# Tuning an antibody Fv against RNA polymerase subunit epsilon

The target is DNA-directed RNA polymerase subunit epsilon from Gemella.

Target sequence: MPVFKVFYQANNKEIPVRENTEVLYVEANNTPEVVKYVEDKNYNLEFVQELSEQYLKFEKESVNFKLEKING

Starting antibody Fv, with VH and VL each numbered sequentially: VH: EVQLLESGGGLVQPGGSLRLSCAASGFTFSRYEMNWVRQAPGKGLEWVSSIEPGGGATYYADSLKGRFTISRDNSKNTLYLQMNSLRAEDTAVYYCARLEDLSLDIWGQGTLVTVSS VL: QSVLTQPPSASGTPGQRVTISCTGTSSNIGIGFAVSWYQQLPGTAPKLLIYGNNRRPSGVPNRFSGSKSGTSASLAISGLRSEDFADYYCGTLVSNPTTVVFGGGTRLEIK

All structures and binding effects here are computed predictions, and experiments might show something different.

1. What happens when VL alanine 34, in CDR-L1, changes to valine? Predicted affinity stays about the same, so the starting design remains the current lead. Ala34 rests against target Glu46, and their backbones share a hydrogen bond. Valine keeps the packing, while the bond shifts to neighbouring VL Phe33, and VL Arg55 loses its hydrogen bond to the backbone of target Glu19. The larger side chain seems to fit without adding anything.

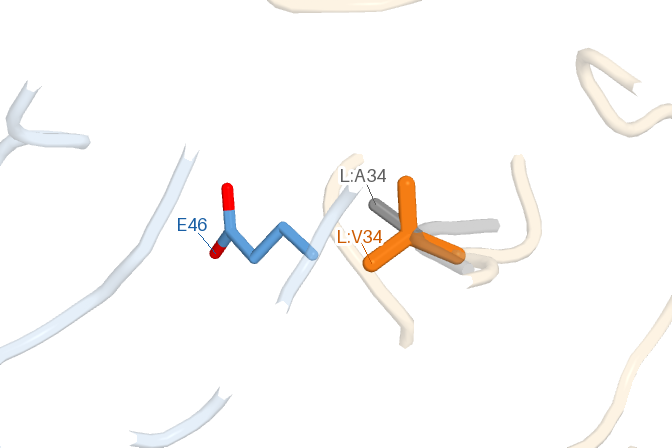
VL alanine 34 to valine beside target Glu46, with the old side chain gray, the new one orange and the target blue. In every panel, a dashed line is a polar contact in that particular model; only those that persist from model to model count as bonds in the text.

2. How does a mutant with VL isoleucine 31 to tyrosine and VL glycine 32 to valine fare? It ranks worse than the current lead. The original CDR-L1 residues only graze the target, Ile31 near its Val35 and Leu45, and Gly32 near its Leu45 and Glu46. The mutant cannot be placed reliably on the target, so crowding by the larger side chains is only a possibility.

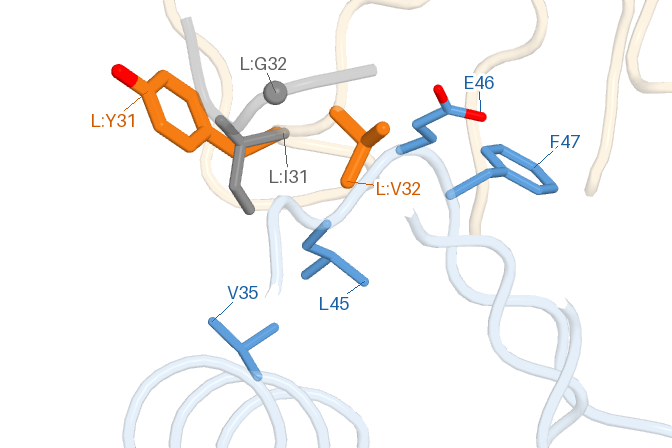
VL isoleucine 31 to tyrosine and glycine 32 to valine, with target Val35, Leu45, Glu46 and Phe47.

3. What about VH glutamate 52 to asparagine, VL isoleucine 31 to leucine and VL glycine 52 to lysine? Together they are predicted to weaken binding. VH Glu52, in CDR-H2, hydrogen-bonds to target Ser52 and lies against target Tyr55, whereas the two VL residues make little contact. Disturbing the glutamate's bond could be costly, but the new arrangement is uncertain and no single substitution can be blamed.

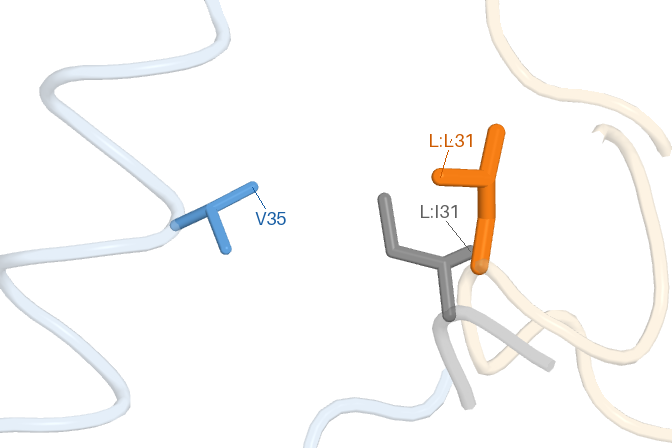
VL isoleucine 31 to leucine near target Val35, overlaid on the earlier design's pose.

4. What does VH glycine 54 to leucine, in CDR-H2, do by itself? Predicted affinity falls. The glycine has no consistent contact with the target, and the mutant yields no dependable model of the complex, so the contacts leave this result unexplained.

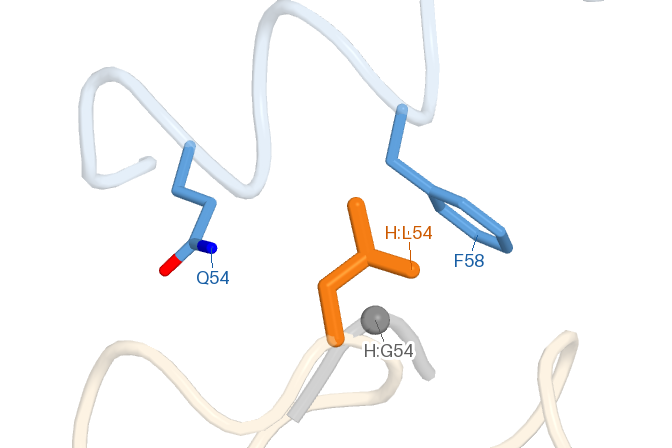
VH glycine 54 to leucine, with target Gln54 and Phe58.

5. How does CDR-L2 respond to VL glycine 52 to histidine? The mutant ranks worse. Gly52 sits just within reach of target Gln9 and Glu46. A ring may be hard to accommodate where there was no side chain, although the histidine's position is too uncertain to confirm this.

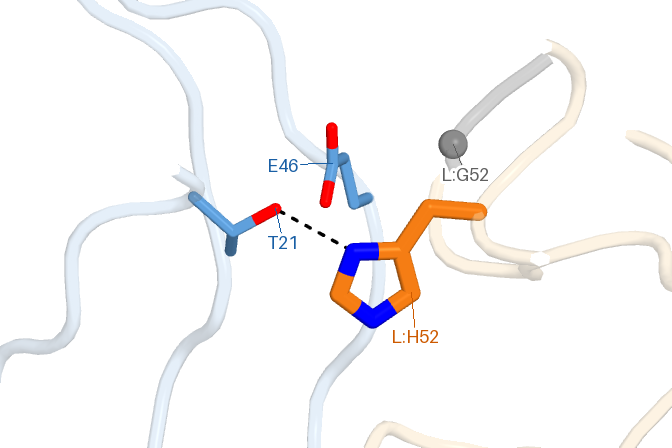
VL glycine 52 to histidine, with target Thr21 and Glu46.

6. What follows from pairing VH glutamate 52 to tyrosine with VL serine 95 to alanine? Binding is predicted to weaken. The pair removes the carboxylate that bonds to target Ser52 and trims a CDR-L3 residue lying against target Phe47. Either loss could matter, and there is no trustworthy structure to distinguish them.

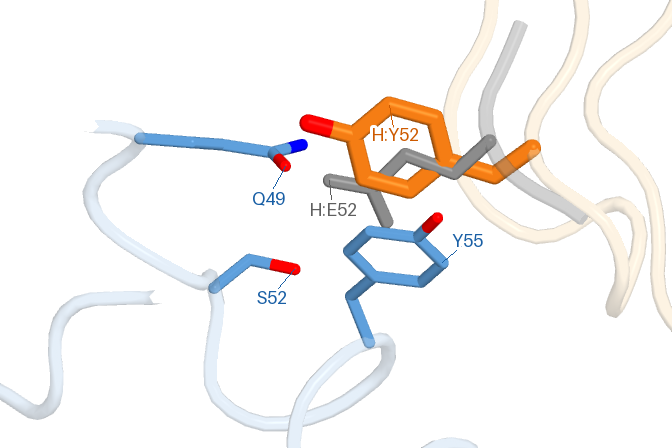
VH glutamate 52 to tyrosine, with target Gln49, Ser52 and Tyr55.

7. Where does VL alanine 34 to serine leave the design? It ranks worse, and its placement on the target becomes unclear. Alanine and valine both nestle against target Glu46 and rank alike, which suggests that this spot prefers a small nonpolar group to a hydroxyl. Even a charged residue such as glutamate offers a hydrocarbon stem to pack against.

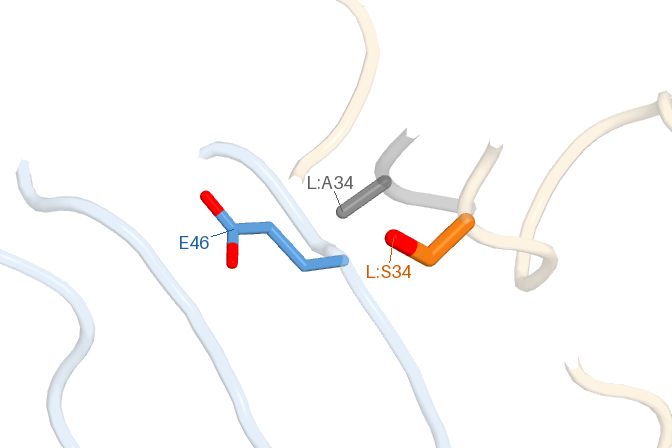
VL alanine 34 to serine beside target Glu46.

8. What is the effect of VH glycine 55 to lysine, VH leucine 102 to isoleucine and VL alanine 34 to glycine? Predicted affinity falls. In the current lead, VH Gly55 skims target Gln54, VH Leu102 in CDR-H3 fits against target Phe7, Glu46 and Phe47, and VL Ala34 meets that same Glu46. Reshaping the leucine and removing alanine's methyl group may loosen this patch, though the new contacts cannot be established.

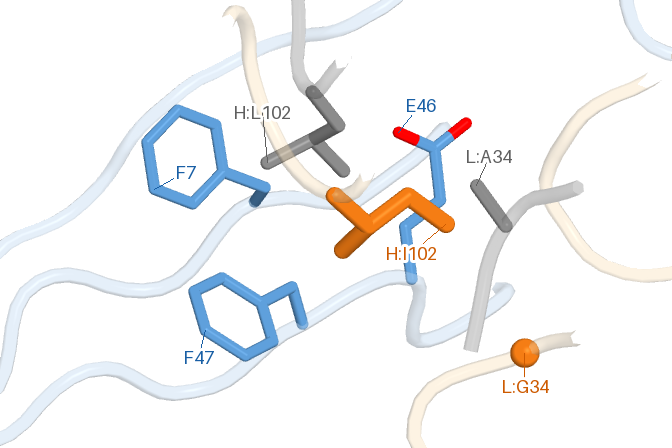
VH leucine 102 to isoleucine and VL alanine 34 to glycine, with target Phe7, Glu46 and Phe47.

9. How do VL phenylalanine 33 to leucine and VL valine 94 to threonine compare with the current lead? The pair is predicted to weaken binding. Phe33 leans on the ring of target Phe47, which Val94 only brushes. The mutant has no well-defined binding geometry, so it is unclear whether the smaller side chain at 33 or the more polar one at 94 is responsible.

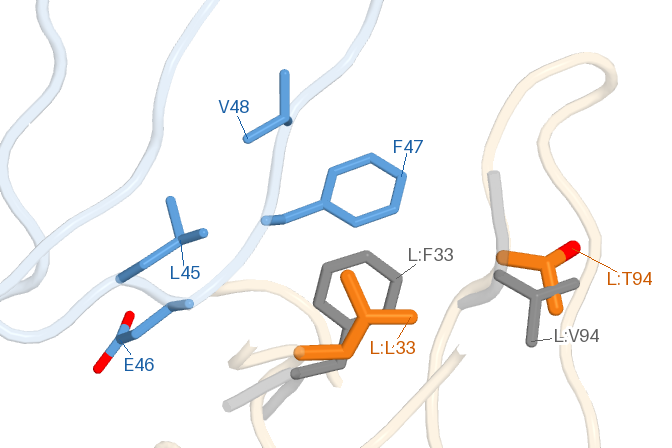
VL phenylalanine 33 to leucine and valine 94 to threonine, with target Leu45 through Val48.

10. What comes of VH glutamate 33 to valine, VH glutamate 52 to tyrosine and VL arginine 55 to histidine? This mutant ranks worse. The two glutamates hydrogen-bond to target Gln49 and Ser52, respectively. Arg55, in CDR-L2, bonds to target Thr21 and the backbone of target Glu19, and forms a salt bridge with target Glu46. The replacements probably cannot reproduce so many polar contacts, though no reliable structure emerges.

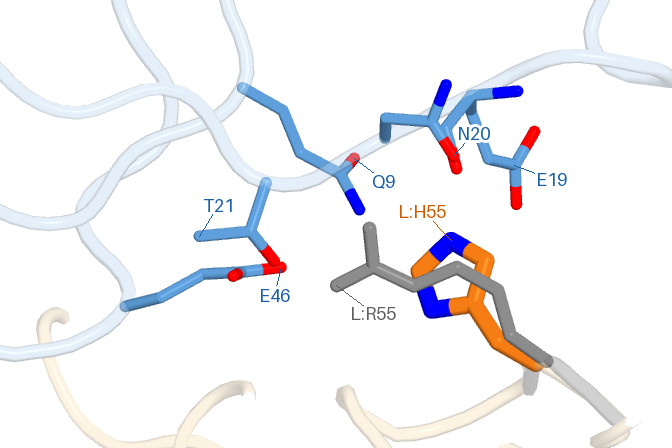
VL arginine 55 to histidine, overlaid on the earlier design's pose, with target Gln9, Glu19, Asn20, Thr21 and Glu46.

11. What happens with VH glycine 54 to leucine, VL isoleucine 31 to leucine and VL phenylalanine 33 to asparagine? Predicted affinity rises, and this mutant becomes the current lead. VH Leu54 now lies against target Phe58 and VL Leu31 against target Val35, adding hydrophobic contact on two helices. VL Asn33 gives up the ring packing with target Phe47 and only skims that strand. Since Leu54 alone ranks worse in mutant 4, and Leu31 appears in the lower-ranking mutant 3, the benefit cannot be assigned to either and may depend on the combination.

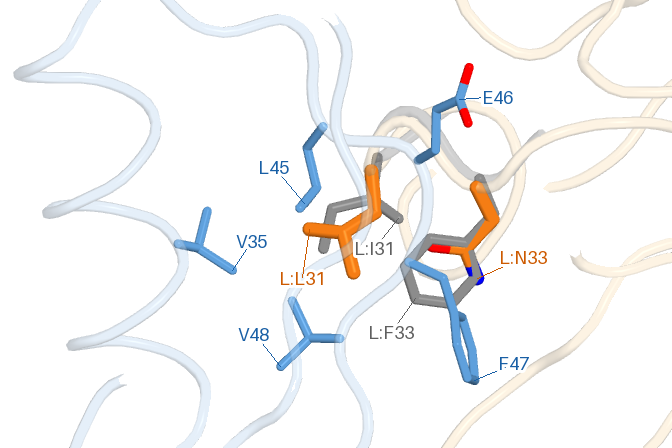
VL phenylalanine 33 to asparagine and isoleucine 31 to leucine, with target Val35 and Leu45 through Val48.

12. How does this lead respond to VL glycine 32 to isoleucine, VL valine 94 to isoleucine and VL serine 95 to leucine? It ranks far worse with them. Gly32 lies at the edge of target Leu45 and Glu46, while Val94 and Ser95 sit by target Phe47. All three substitutions add bulk along one target strand, so crowding is plausible, but the mutant cannot be positioned with confidence.

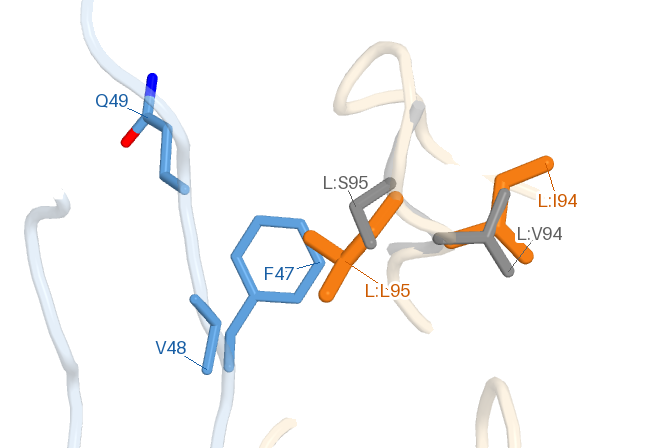
VL serine 95 to leucine and valine 94 to isoleucine, overlaid on the earlier design's pose, with target Phe47, Val48 and Gln49.

13. What does VL asparagine 96 to aspartate, in CDR-L3, do? It is predicted to strengthen binding and joins the current lead. Asn96 hardly reaches target Thr31 and Glu50, whereas Asp96 hydrogen-bonds to that threonine. Next door, VL Ser95 trades its packing against target Phe47 for a hydrogen bond to the backbone of target Val48. The new bonds appear to outweigh the cost of placing a negative charge near target Glu50.

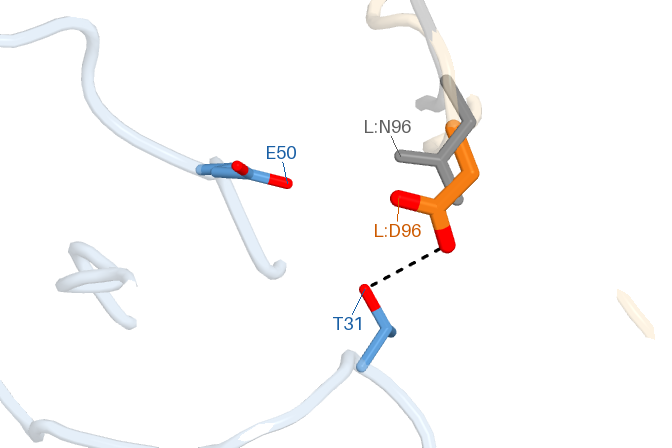
VL asparagine 96 to aspartate, with target Thr31 and Glu50.

14. What about VL glycine 32 to phenylalanine with VL threonine 98 to isoleucine? Predicted affinity falls sharply. Phe32 spreads over target Leu45 through Val48, where glycine made little contact, and Ile98 reaches target Gln49 while keeping threonine's contact with target Phe47. VL Asn33 gains a backbone bond to target Glu46, but VL Ser95 loses its bond to target Val48 and returns to the Phe47 ring. That loss, or strain from replacing a flexible glycine, may explain why broader contact does not help.

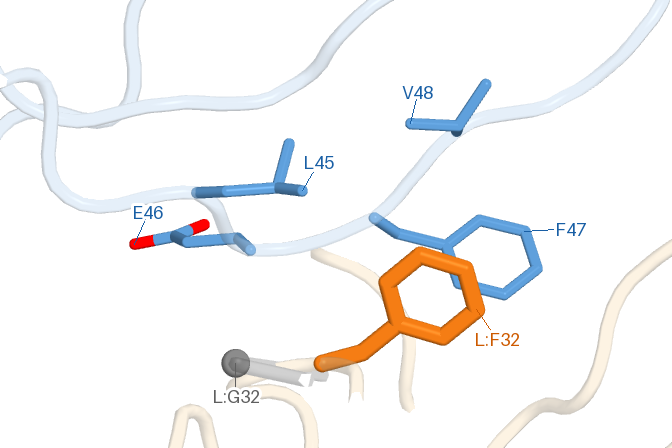
VL glycine 32 to phenylalanine, with target Leu45, Glu46, Phe47 and Val48.

15. How does a mutant with VH glutamate 33 to aspartate and VH tyrosine 59 to valine fare? It ranks better, and both substitutions are carried forward. Before the change, Glu33 in CDR-H1 hydrogen-bonds to target Gln49 and Tyr55 and rests against the latter. The shorter aspartate keeps only the interactions with Tyr55, while VL Ser95 regains contact with target Phe47. Neither residue at VH position 59 steadily touches the target, so the contacts do not reveal which substitution helps.

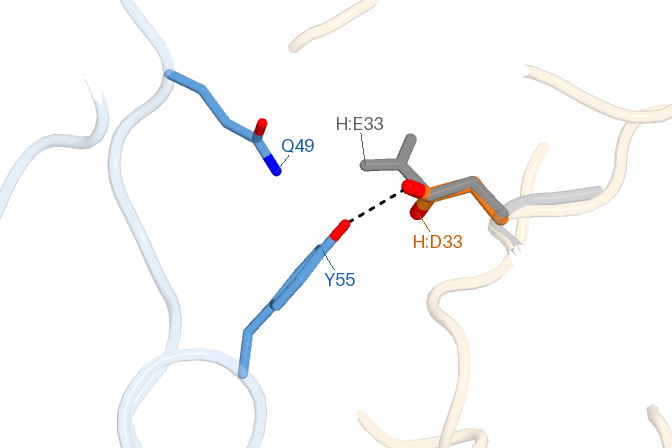
VH glutamate 33 to aspartate, with target Gln49 and Tyr55.

16. What results from VH glutamate 52 to tyrosine with VL arginine 55 to serine? Binding is predicted to weaken greatly. Tyr52 still meets target Tyr55 but lacks glutamate's hydrogen bond to target Ser52. The short VL serine loses arginine's hold on the target loop of Glu19, Asn20 and Thr21. Other contacts also lapse, including the bond from VL Asp96 to target Thr31, which suggests that one or both original residues help position the whole Fv.

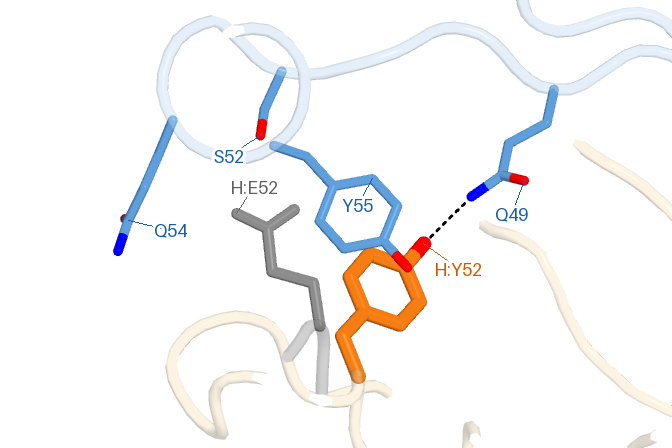
VH glutamate 52 to tyrosine, with target Gln49, Ser52, Gln54 and Tyr55.

17. Where do VH leucine 54 to isoleucine and VL valine 94 to alanine take the design? It ranks far worse. Isoleucine touches target Gln54 and Phe58 as leucine does, and VL position 94 stays at the fringe of target Phe47. The visible loss is a hydrogen bond from the backbone of VH Gly56 to target Gln54. Isoleucine branches closer to the backbone and may shift CDR-H2, though the alanine could also contribute.

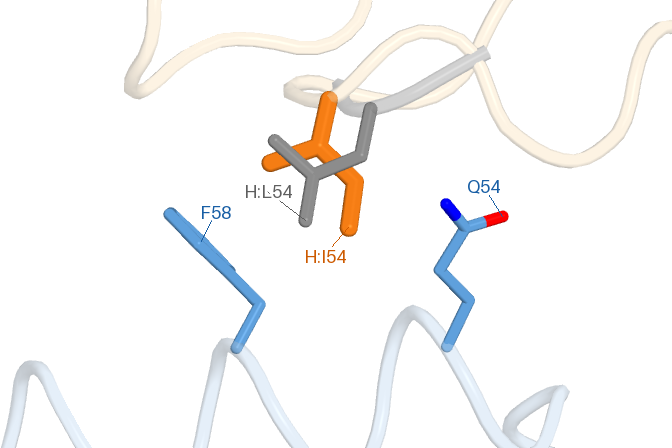
VH leucine 54 to isoleucine, with target Gln54 and Phe58.

18. What is the effect of VH leucine 54 to threonine with VL threonine 98 to phenylalanine? Predicted affinity falls, leaving the current lead in place. Thr54 keeps contact with target Phe58 but no longer reaches target Gln54. Phe98 meets target Phe47 as threonine did, while VL Ser95 loses its contact with that ring. Reduced packing at either site could account for the decline.

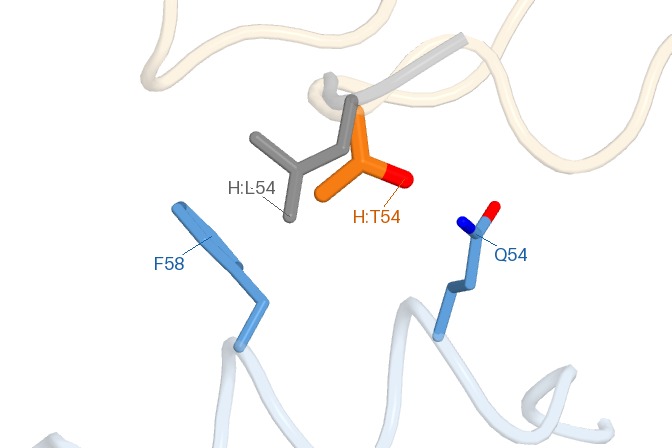
VH leucine 54 to threonine, with target Gln54 and Phe58.

The best design overall is mutant 15, which ranks far better than the start and has an interface modelled with moderate confidence. It carries Asp33, Leu54 and Val59 in VH, and Leu31, Asn33 and Asp96 in VL.

Final sequence: VH: EVQLLESGGGLVQPGGSLRLSCAASGFTFSRYDMNWVRQAPGKGLEWVSSIEPLGGATVYADSLKGRFTISRDNSKNTLYLQMNSLRAEDTAVYYCARLEDLSLDIWGQGTLVTVSS VL: QSVLTQPPSASGTPGQRVTISCTGTSSNIGLGNAVSWYQQLPGTAPKLLIYGNNRRPSGVPNRFSGSKSGTSASLAISGLRSEDFADYYCGTLVSDPTTVVFGGGTRLEIK

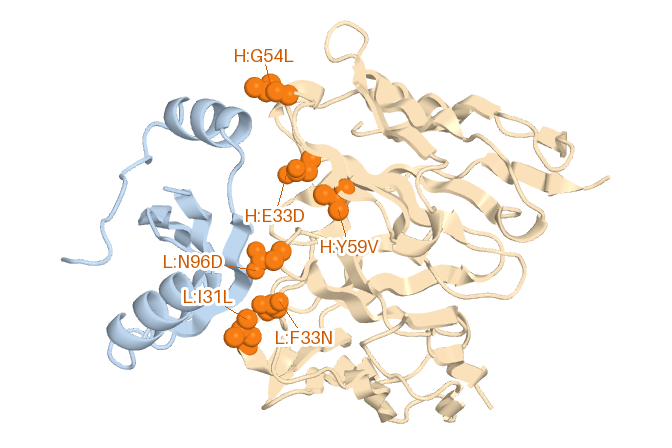
The whole final complex, with the target pale blue, the binder pale orange and side chains that differ from the start as orange spheres.

Against this target, the predictions favor moderately sized hydrophobic side chains surrounded by well-placed hydrogen bonds. Target Phe47 is covered by VH Leu102 and VL Leu93, Ser95 and Thr98, while a small nonpolar residue at VL 34 suits target Glu46. Target Tyr55 and Phe58 form another patch, met by VH Arg31, Asp33, Glu52, Pro53 and Leu54. The leucines at VH 54 and VL 31, the latter against target Val35, are favored as a set with VL Asn33.

For polar contacts, the predictions favor acidic side chains at VH 33, VH 52 and VL 96, bonding to target Tyr55, Ser52 and Thr31, respectively, and a long arginine at VL 55 for the target loop from Glu19 to Thr21. They disfavor serine at VL 34 and histidine in place of VL Gly52. They also disfavor combinations that enlarge VL Gly32 or Thr98, or replace VH Glu52, VH Leu54 or VL Arg55, even when the mutant touches more of the target.